Student: The target is a Gfo/Idh/MocA family oxidoreductase from Alphaproteobacteria.

Target sequence: MPGRIGWGFIGASTISREWMLEAVRRTPGNEVVAVFSRSRQRGERFAAETGIGKVYDRLADLLAAPDIQAIYVASTNERHHSEVLACAAAGKHVLCEKPLAVTVDEGLEMVAACERAKVVLAVNHHLRGAAPHRAMREIIASGRLGRIVVARTAHGALLPEHLQTWRIRDPATGAGAVLDLTVHDADIVRFLLDDEIVAAQAMTANSGLAAGGIEDTALAILRTRGGVLVHVQDVFNTPFNRTAAEIHGTKGSLFALDCMTQEPVGTVTLRDTGGETPIELVHENRYARVVRQFNEAIAGHGQPDCTGRDGVASLAVALAVLESARTGCEAKVDSRTFAPI

Starting minibinder: SDFDDYVDKYYKKHLAVYHPHFEKFLKKIFSKEEKGKSAEIQKLYKKHLKKLKSYSSKDVKKFLKSLTKKQFEYLMRRFYVRFFGWSDYDDDDD

Predicted structure:
Amino acid sequence: MPGRIGWGFIGASTISREWMLEAVRRTPGNEVVAVFSRSRQRGERFAAETGIGKVYDRLADLLAAPDIQAIYVASTNERHHSEVLACAAAGKHVLCEKPLAVTVDEGLEMVAACERAKVVLAVNHHLRGAAPHRAMREIIASGRLGRIVVARTAHGALLPEHLQTWRIRDPATGAGAVLDLTVHDADIVRFLLDDEIVAAQAMTANSGLAAGGIEDTALAILRTRGGVLVHVQDVFNTPFNRTAAEIHGTKGSLFALDCMTQEPVGTVTLRDTGGETPIELVHENRYARVVRQFNEAIAGHGQPDCTGRDGVASLAVALAVLESARTGCEAKVDSRTFAPI
Amino acid sequence: SDFDDYVDKYYKKHLAVYHPHFEKFLKKIFSKEEKGKSAEIQKLYKKHLKKLKSYSSKDVKKFLKSLTKKQFEYLMRRFYVRFFGWSDYDDDDD
Repeated sequence: MPGRIGWGFIGASTISREWMLEAVRRTPGNEVVAVFSRSRQRGERFAAETGIGKVYDRLADLLAAPDIQAIYVASTNERHHSEVLACAAAGKHVLCEKPLAVTVDEGLEMVAACERAKVVLAVNHHLRGAAPHRAMREIIASGRLGRIVVARTAHGALLPEHLQTWRIRDPATGAGAVLDLTVHDADIVRFLLDDEIVAAQAMTANSGLAAGGIEDTALAILRTRGGVLVHVQDVFNTPFNRTAAEIHGTKGSLFALDCMTQEPVGTVTLRDTGGETPIELVHENRYARVVRQFNEAIAGHGQPDCTGRDGVASLAVALAVLESARTGCEAKVDSRTFAPI
Repeated sequence: SDFDDYVDKYYKKHLAVYHPHFEKFLKKIFSKEEKGKSAEIQKLYKKHLKKLKSYSSKDVKKFLKSLTKKQFEYLMRRFYVRFFGWSDYDDDDD
């Protein structure tokens, strides 16, 4: 059928089952054709539970399927680079989970490969689609806050026991709170302010959840190209934390609470000379938005909310945070990732 | 029992602060509106659902304690990915 998009899923993951499957299936002309898992048993169980018709246990077989045009990559962080390169070589459009890669060089290579192959690369920084953040970006862009002076993000909660695995115990996987949480905060700051982050200064710690050498706690100060300072708190061991984003300008401030969760529960308050005003939000399924934006990009209509280049830029900030924590000095974000002035 | 104590500690540590959201999650996955997926999940938990007489913390804990460890873990994996976006990736052996 002309205009149909068949998807292959790399990873029989819980995010694939709970969010992405529905997002694809509710999008007109889109279908999930197959799942790939290195464990055939896991892939077959996933397919049985979800009604996906095909299971592959060799990536090459998934990528050779003629009825698949798009790939969703939901593997562990260290596997993204090789899997996206294979998708590009096979001419498949790619939606990749964050973080895009574990190094800037890997991320730039992935972007270049997809560009050469003329396929779309998007990164699933779905918080760009969340109603609180979309509303805040619109208000900021309107000039209603005046000059932006400082911003804040807070992300995390208590990482549940069933996830206290590779994220906090296996350094080979690109583990830790910075690559898991701070990369989201970096991305949302870049999105909200429509700017780049050029420097970071940070401290990390292990509050007692992580294996040695892996951080479960990160505090950072970021500086944007436009001179705004941002302070960031990302923690796996704060069971009573409320996720938050704040933007403070000369004419007003925005306060978002519960804004980093997946369910549409976040709120936004504007505070200015007229007092405090709740901002009316129109929530939507942000994963369905990601799929729709991806489809439009494939059709030649605009770009995904988060491009491969955006994904590399947000990753570069997270890596600068880690470098600063290691050295005790300010770290420059890799300038190869900046949008042109 | 050991599992009952584990559920009580887990609830206090991980779920109590999010109880309204966990209630909404339970209502959603056990409702008829979650077609296909809901039918499979309702089948898996069918005999345990009678313990969920209300969505009070007491009754939610009774329901959770009636589960096997595997049923409990599966339910928790689904909650955390739905609310926090924290997922298992395809890296476990069964």

All structures and binding effects discussed here are computed predictions, not measurements. What does K35L+D88E do to the binder?

Tutor: It is predicted to strengthen binding. Asp88 only brushes the target, whereas Glu88 rests against target Leu163 and hydrogen-bonds through its backbone to target Thr14. Binder position 35 has no steady contact before or after, so Glu88 is the likelier contributor, though neither mutation is tested alone. This mutant becomes the reference, the design that new mutants are built on and compared with.

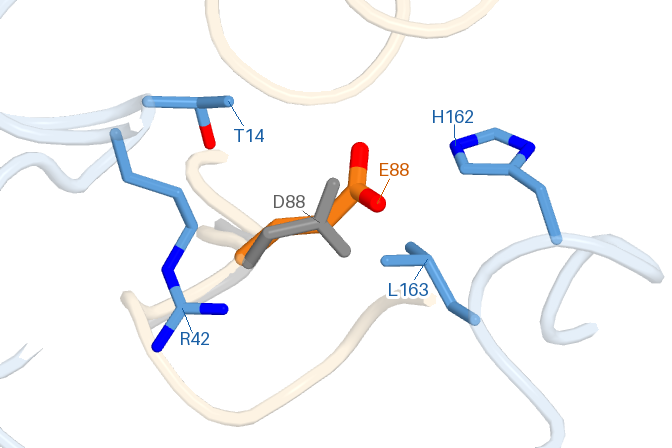
D88E near target Thr14 and Leu163, with the old side chain gray, the new one orange and target residues blue. Throughout, dashed lines are the polar contacts of just the one model drawn; only those that persist from model to model count as bonds in the text.

Student: What about K13Q+S38G+S87N?

Tutor: This is a better predicted binder and the new reference. Asn87 keeps serine's hydrogen bonds to target Thr14, Ile15 and Arg167, and adds bonds to target Ser13 and the Ala74 backbone. Its longer amide, both donor and acceptor, plausibly suits this polar site. Binder residue 13 leaves target Leu158, and residue 38 stays out of contact. The three mutations come together, so credit is uncertain.

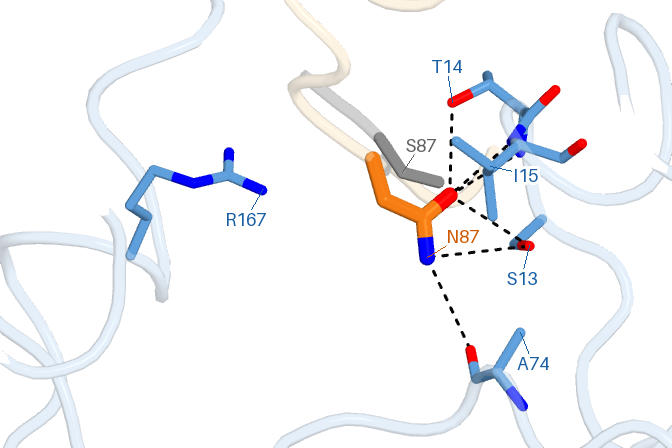
S87N with target Ser13, Thr14, Ile15, Ala74 and Arg167.

Student: How does I29Q+Y89R fare?

Tutor: It is expected to be a far weaker binder, so the reference stays. Tyr89 lies against target Ser13 and Arg42 and hydrogen-bonds to the target backbone from Ala74 to Thr76. Arg89 touches target Thr76 and Trp166 but makes none of those bonds, suggesting that a flexible cation replaces the ring poorly. Binder Ile29 has little contact to lose, although glutamine could affect the fold.

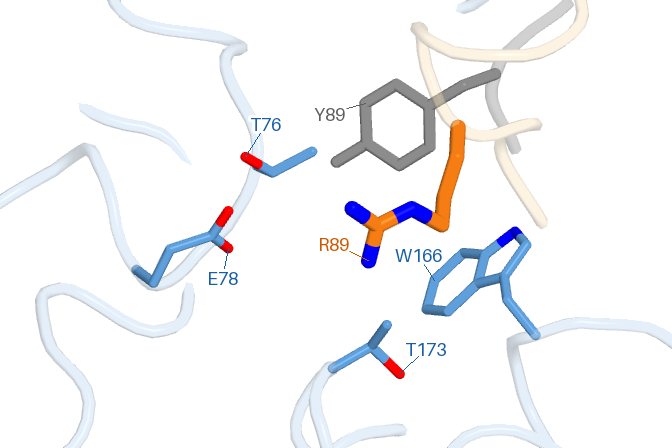
Y89R near target Thr76 and Trp166, with the old binder laid onto the new pose.

Student: And V17M+P20D+M76S?

Tutor: These mutations are predicted to weaken binding greatly and are dropped. In the reference, Val17 meets target Phe240, Met76 meets target His162, and Pro20 has no steady partner. The mutant cannot be placed reliably on the target, so contacts cannot tell us the cause.

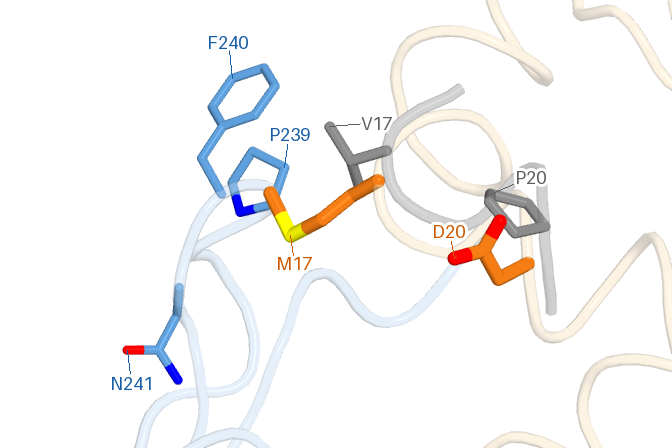
V17M+P20D laid onto the reference pose near target Pro239, Phe240 and Asn241.

Student: What happens with V17M+H21A?

Tutor: It is a poorer predicted binder and is not kept. Met17 touches target Phe240 just as valine does, but Ala21 loses histidine's contact with target Val265. Binder Asn87 also loses some hydrogen bonds. Removing the ring at position 21 may loosen the fit, though that is an inference.

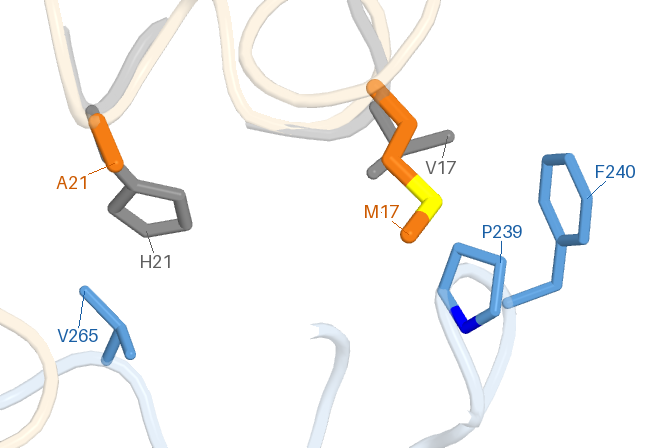
V17M+H21A with target Pro239, Phe240 and Val265.

Student: What does M76S+F83L do?

Tutor: The result is a far poorer predicted binder, and the reference stands. Ser76 retains methionine's contact with target His162 and adds a hydrogen bond to it. Leu83 keeps the contact with target Thr261 and the backbone bond to target Gln262, but unlike phenylalanine it does not reach target Glu263. The broad aromatic ring may cover this surface better.

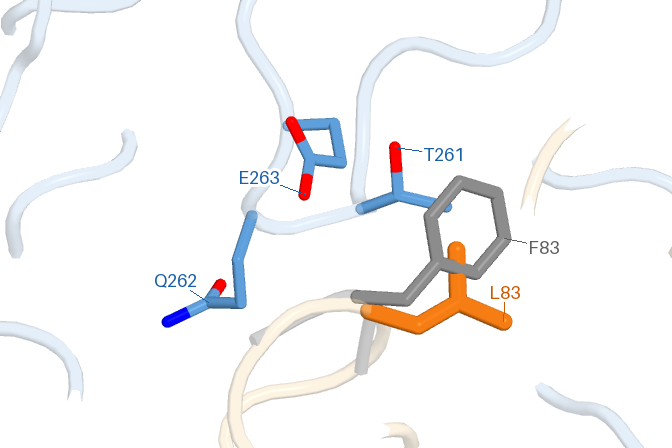
F83L with target Thr261, Gln262 and Glu263.

Student: How about K24R+K37R+V81A?

Tutor: We expect a weaker binder, so it is set aside. Val81 sits against target Thr14, Ile15 and Glu18 with a backbone bond to target Trp19, while Ala81 keeps only the Thr14 contact. Arg37, like the lysine it replaces, merely grazes the target. Arg24 gains a salt bridge to target Glu263, which apparently does not make up for the losses.

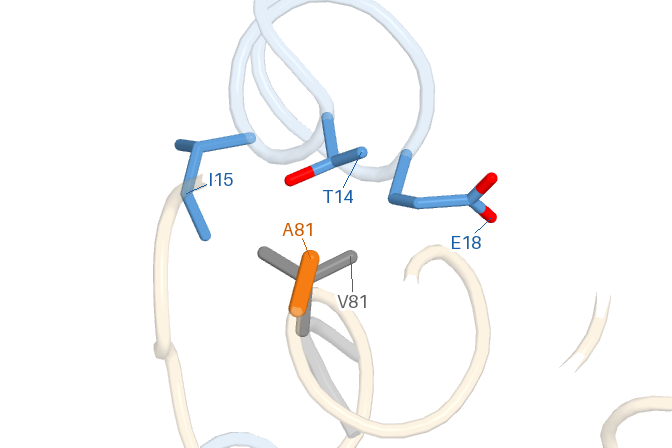
V81A with target Thr14, Ile15 and Glu18.

Student: And V17M+K37R+V81A?

Tutor: This combination is predicted to strengthen binding and becomes the reference. Met17 reaches target Pro239 as well as Phe240, a nonpolar patch suited to its longer chain. Arg37 now forms a salt bridge with target Glu49, despite the nearby positive charges of target Arg17 and Arg45. Ala81 here preserves the contact with target Glu18 and the bond to target Trp19. Each of these mutations also occurs in a poorer predicted binder, so their value seems to depend on what accompanies them.

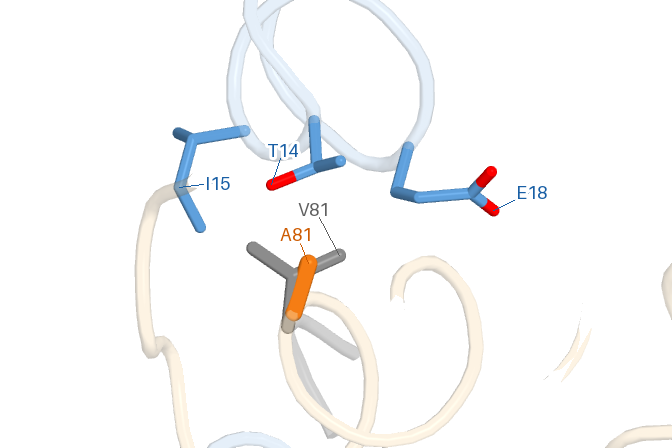
V81A beside target Thr14, Ile15 and Glu18.

Student: What does M76S+F83L do on this reference?

Tutor: Again it is predicted to weaken binding greatly, and it is dropped. This time there is no trustworthy pose to show what becomes of Met76's contact with target His162 or Phe83's with target Thr261 to Glu263.

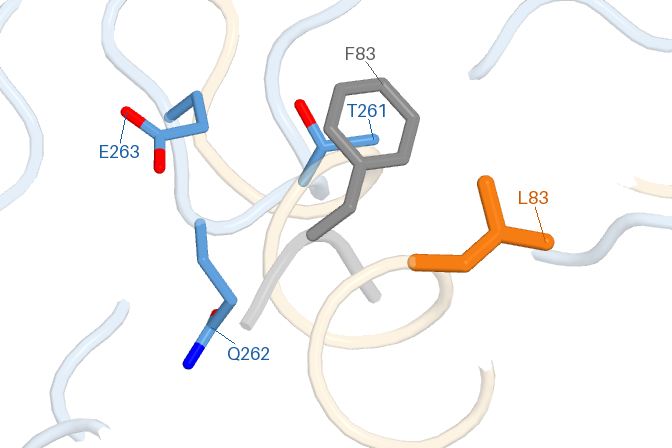
F83L laid onto the reference pose near target Thr261, Gln262 and Glu263.

Student: What about L52K+M76S?

Tutor: Predicted binding is about the same, and the reference is unchanged. Binder position 52 has no steady contact either way. Ser76 touches and hydrogen-bonds to target His162, while binder Tyr10 loses its own bond to that residue. Since serine is tolerated here, F83L is the likelier culprit in M76S+F83L, although it is never tested alone.

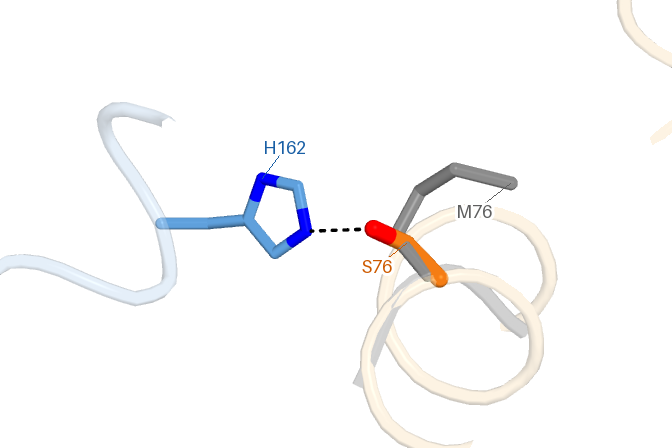
M76S beside target His162.

Student: How does E33K+M76S+Y80S come out?

Tutor: It is a much poorer predicted binder, with no reliable pose, and is discarded. In the reference, Tyr80 covers target Pro160, His162 and Leu163, which a small serine could hardly do. Binder Glu33 has no steady contact and M76S can be tolerated, so I suspect the lost ring.

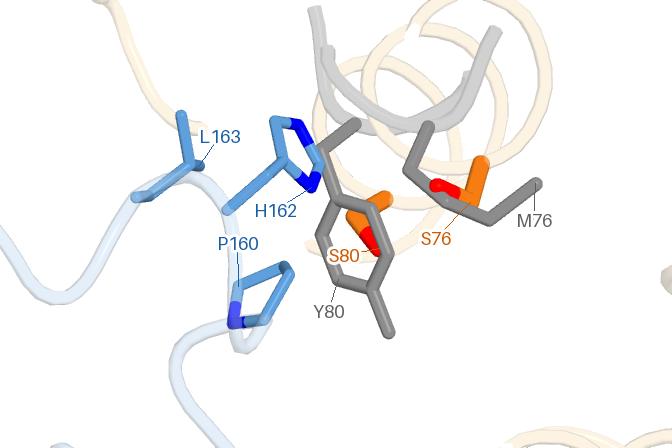
M76S+Y80S with target Pro160, His162 and Leu163.

Student: And M17L+E73L+Y74E?

Tutor: This mutant is expected to be a far weaker binder and is not kept. In the reference, Met17 lies on target Pro239 and Phe240, Tyr74 touches and hydrogen-bonds to target Arg17, and Glu73 has no steady partner. Glutamate beside an arginine looks reasonable on paper, but the mutant's placement is too uncertain to explain the result.

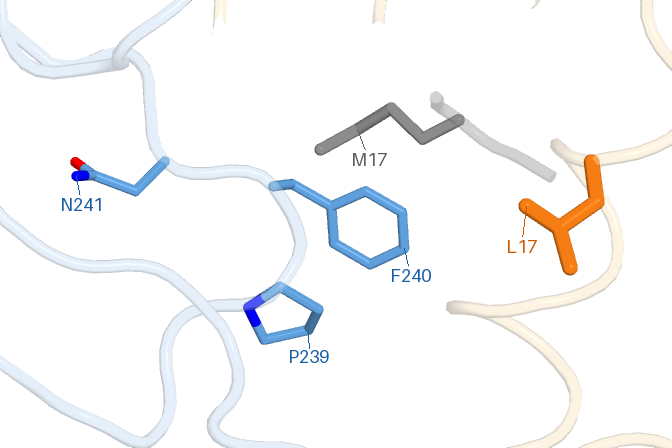
M17L laid onto the reference pose near target Pro239, Phe240 and Asn241.

Student: What is the effect of Y10R+D92N?

Tutor: It is predicted to weaken binding sharply, so the reference stays. Tyr10 rests on target Pro160 and hydrogen-bonds to target His162, while Asp92 forms a salt bridge with target Arg42. The mutations remove both the ring and the negative charge. Either loss could matter, and there is no dependable pose to help decide.

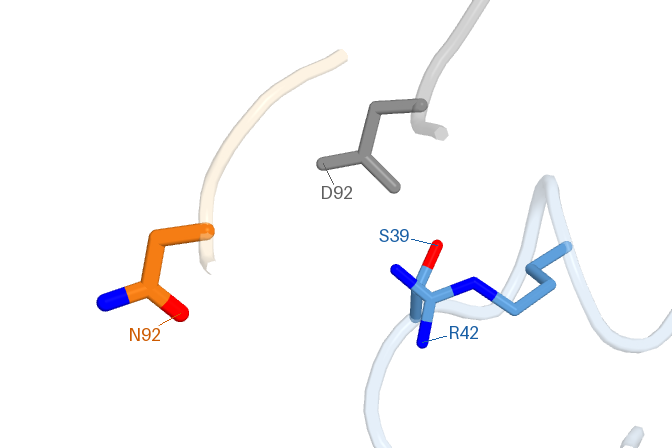
D92N laid onto the reference pose near target Ser39 and Arg42.

Student: What about M76S+F83L+D94N?

Tutor: That is a far poorer predicted binder, also dropped, and it cannot be placed with confidence. Binder Asp94 has no steady contact to lose, and M76S+F83L already fares badly, so we learn little about position 94.

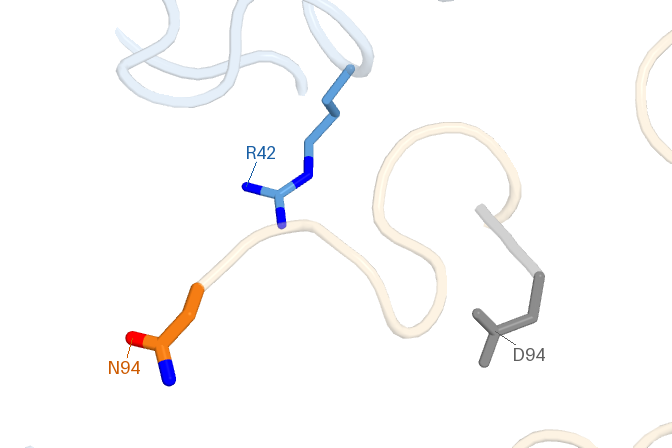
D94N laid onto the reference pose near target Arg42.

Student: How does Q13Y+R37I+Y89A do?

Tutor: A much weaker binder is expected, and the reference holds. Ala89 only skims the site where tyrosine lies along target Gly11 to Ser13 and bonds to the backbone of target Ala74 and Ser75. Ile37 loses arginine's contacts, including the salt bridge to target Glu49. Tyr13 gains contact with target Phe240, seemingly too little to compensate.

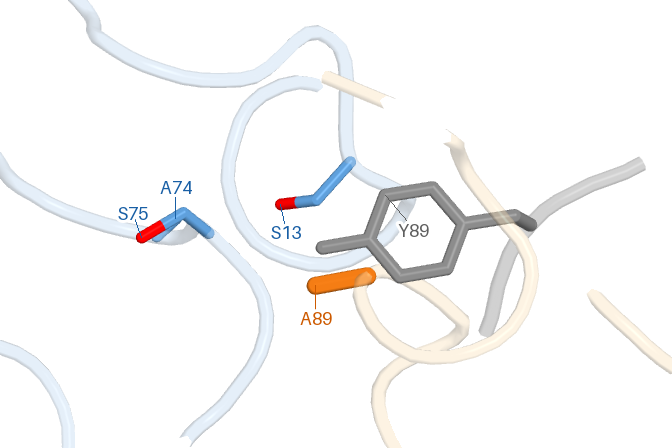
Y89A near target Ser13, Ala74 and Ser75, with the old binder laid onto the new pose.

Student: And H21Y+W86F+E88D?

Tutor: It is a poorer predicted binder and is set aside. Phe86 still meets target Leu159, Leu163 and Phe236, but loses tryptophan's contacts with target Pro160 and Arg167. Lacking the indole NH, it also cannot bond to target Asp180. The shorter Asp88 loses glutamate's salt bridge to target Arg167. These losses probably outweigh Tyr21's fuller contact with target Val265.

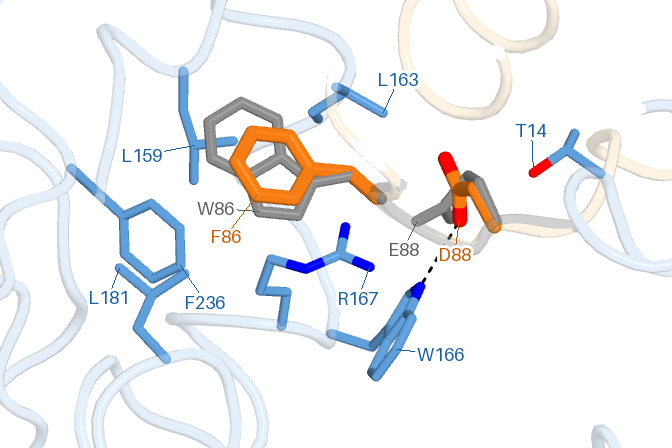
W86F+E88D with target Leu159, Leu163, Trp166, Arg167 and Phe236.

Student: What does H14L+W86M+N87I do?

Tutor: It is predicted to weaken binding greatly and is not carried forward. In the reference, His14 lies against target Leu158 and Pro160. Methionine lacks the broad ring of binder Trp86, and isoleucine cannot make the side-chain hydrogen bonds of binder Asn87. Those are plausible causes, but no reliable pose confirms them.

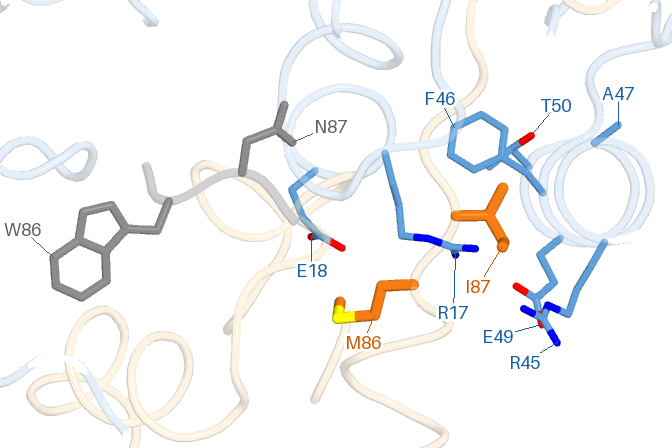
W86M+N87I laid onto the reference pose, with target Arg17, Glu18, Arg45 and Glu49.

Student: Which design is best overall?

Tutor: The one carrying K13Q+V17M+K35L+K37R+S38G+V81A+S87N+D88E. It is a far better predicted binder than the start, and its interface is modelled with confidence.

Final sequence: SDFDDYVDKYYKQHLAMYHPHFEKFLKKIFSKEELGRGAEIQKLYKKHLKKLKSYSSKDVKKFLKSLTKKQFEYLMRRFYARFFGWNEYDDDDD

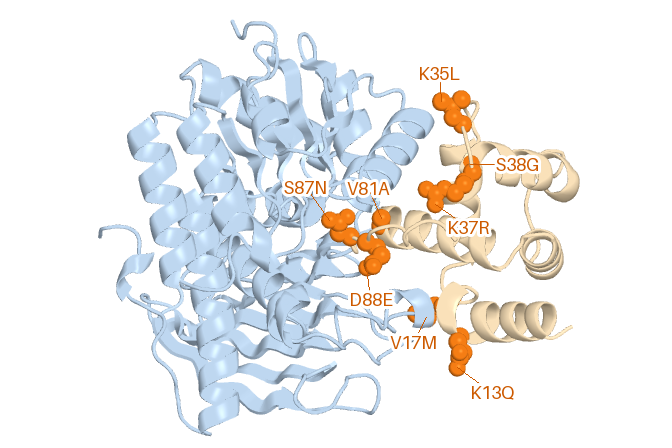
The whole final complex, with the target pale blue, the binder pale orange and side chains that differ from the start as orange spheres.

Student: So what does this target want from a binder?

Tutor: The predictions favor a binder loop that combines large rings with well-placed polar groups. Trp86 fits among target Leu159, Leu163 and Phe236 and bonds to target Asp180. Asn87 bonds along target Ser13 to Ile15, Glu88 is long enough to reach target Arg167, and Tyr89 engages the target backbone at Ala74 and Ser75.

Around that loop, they favor aromatic residues: Tyr10 and Tyr80 on target Pro160 and His162, Phe83 on target Thr261 and Glu263, and Tyr74 on target Arg17. Charges pair at the edges, with Arg37 at target Glu49 and Asp92 at target Arg42. Nonpolar Met17, on target Pro239 and Phe240, is favored together with binder Arg37 and a small Ala81. Binder position 76 can accept methionine or serine.

The predictions disfavor mutants that shrink the interface rings or strip the loop's hydrogen bonds and acidic contacts. Because every mutant combines mutations, each single-position preference remains an inference.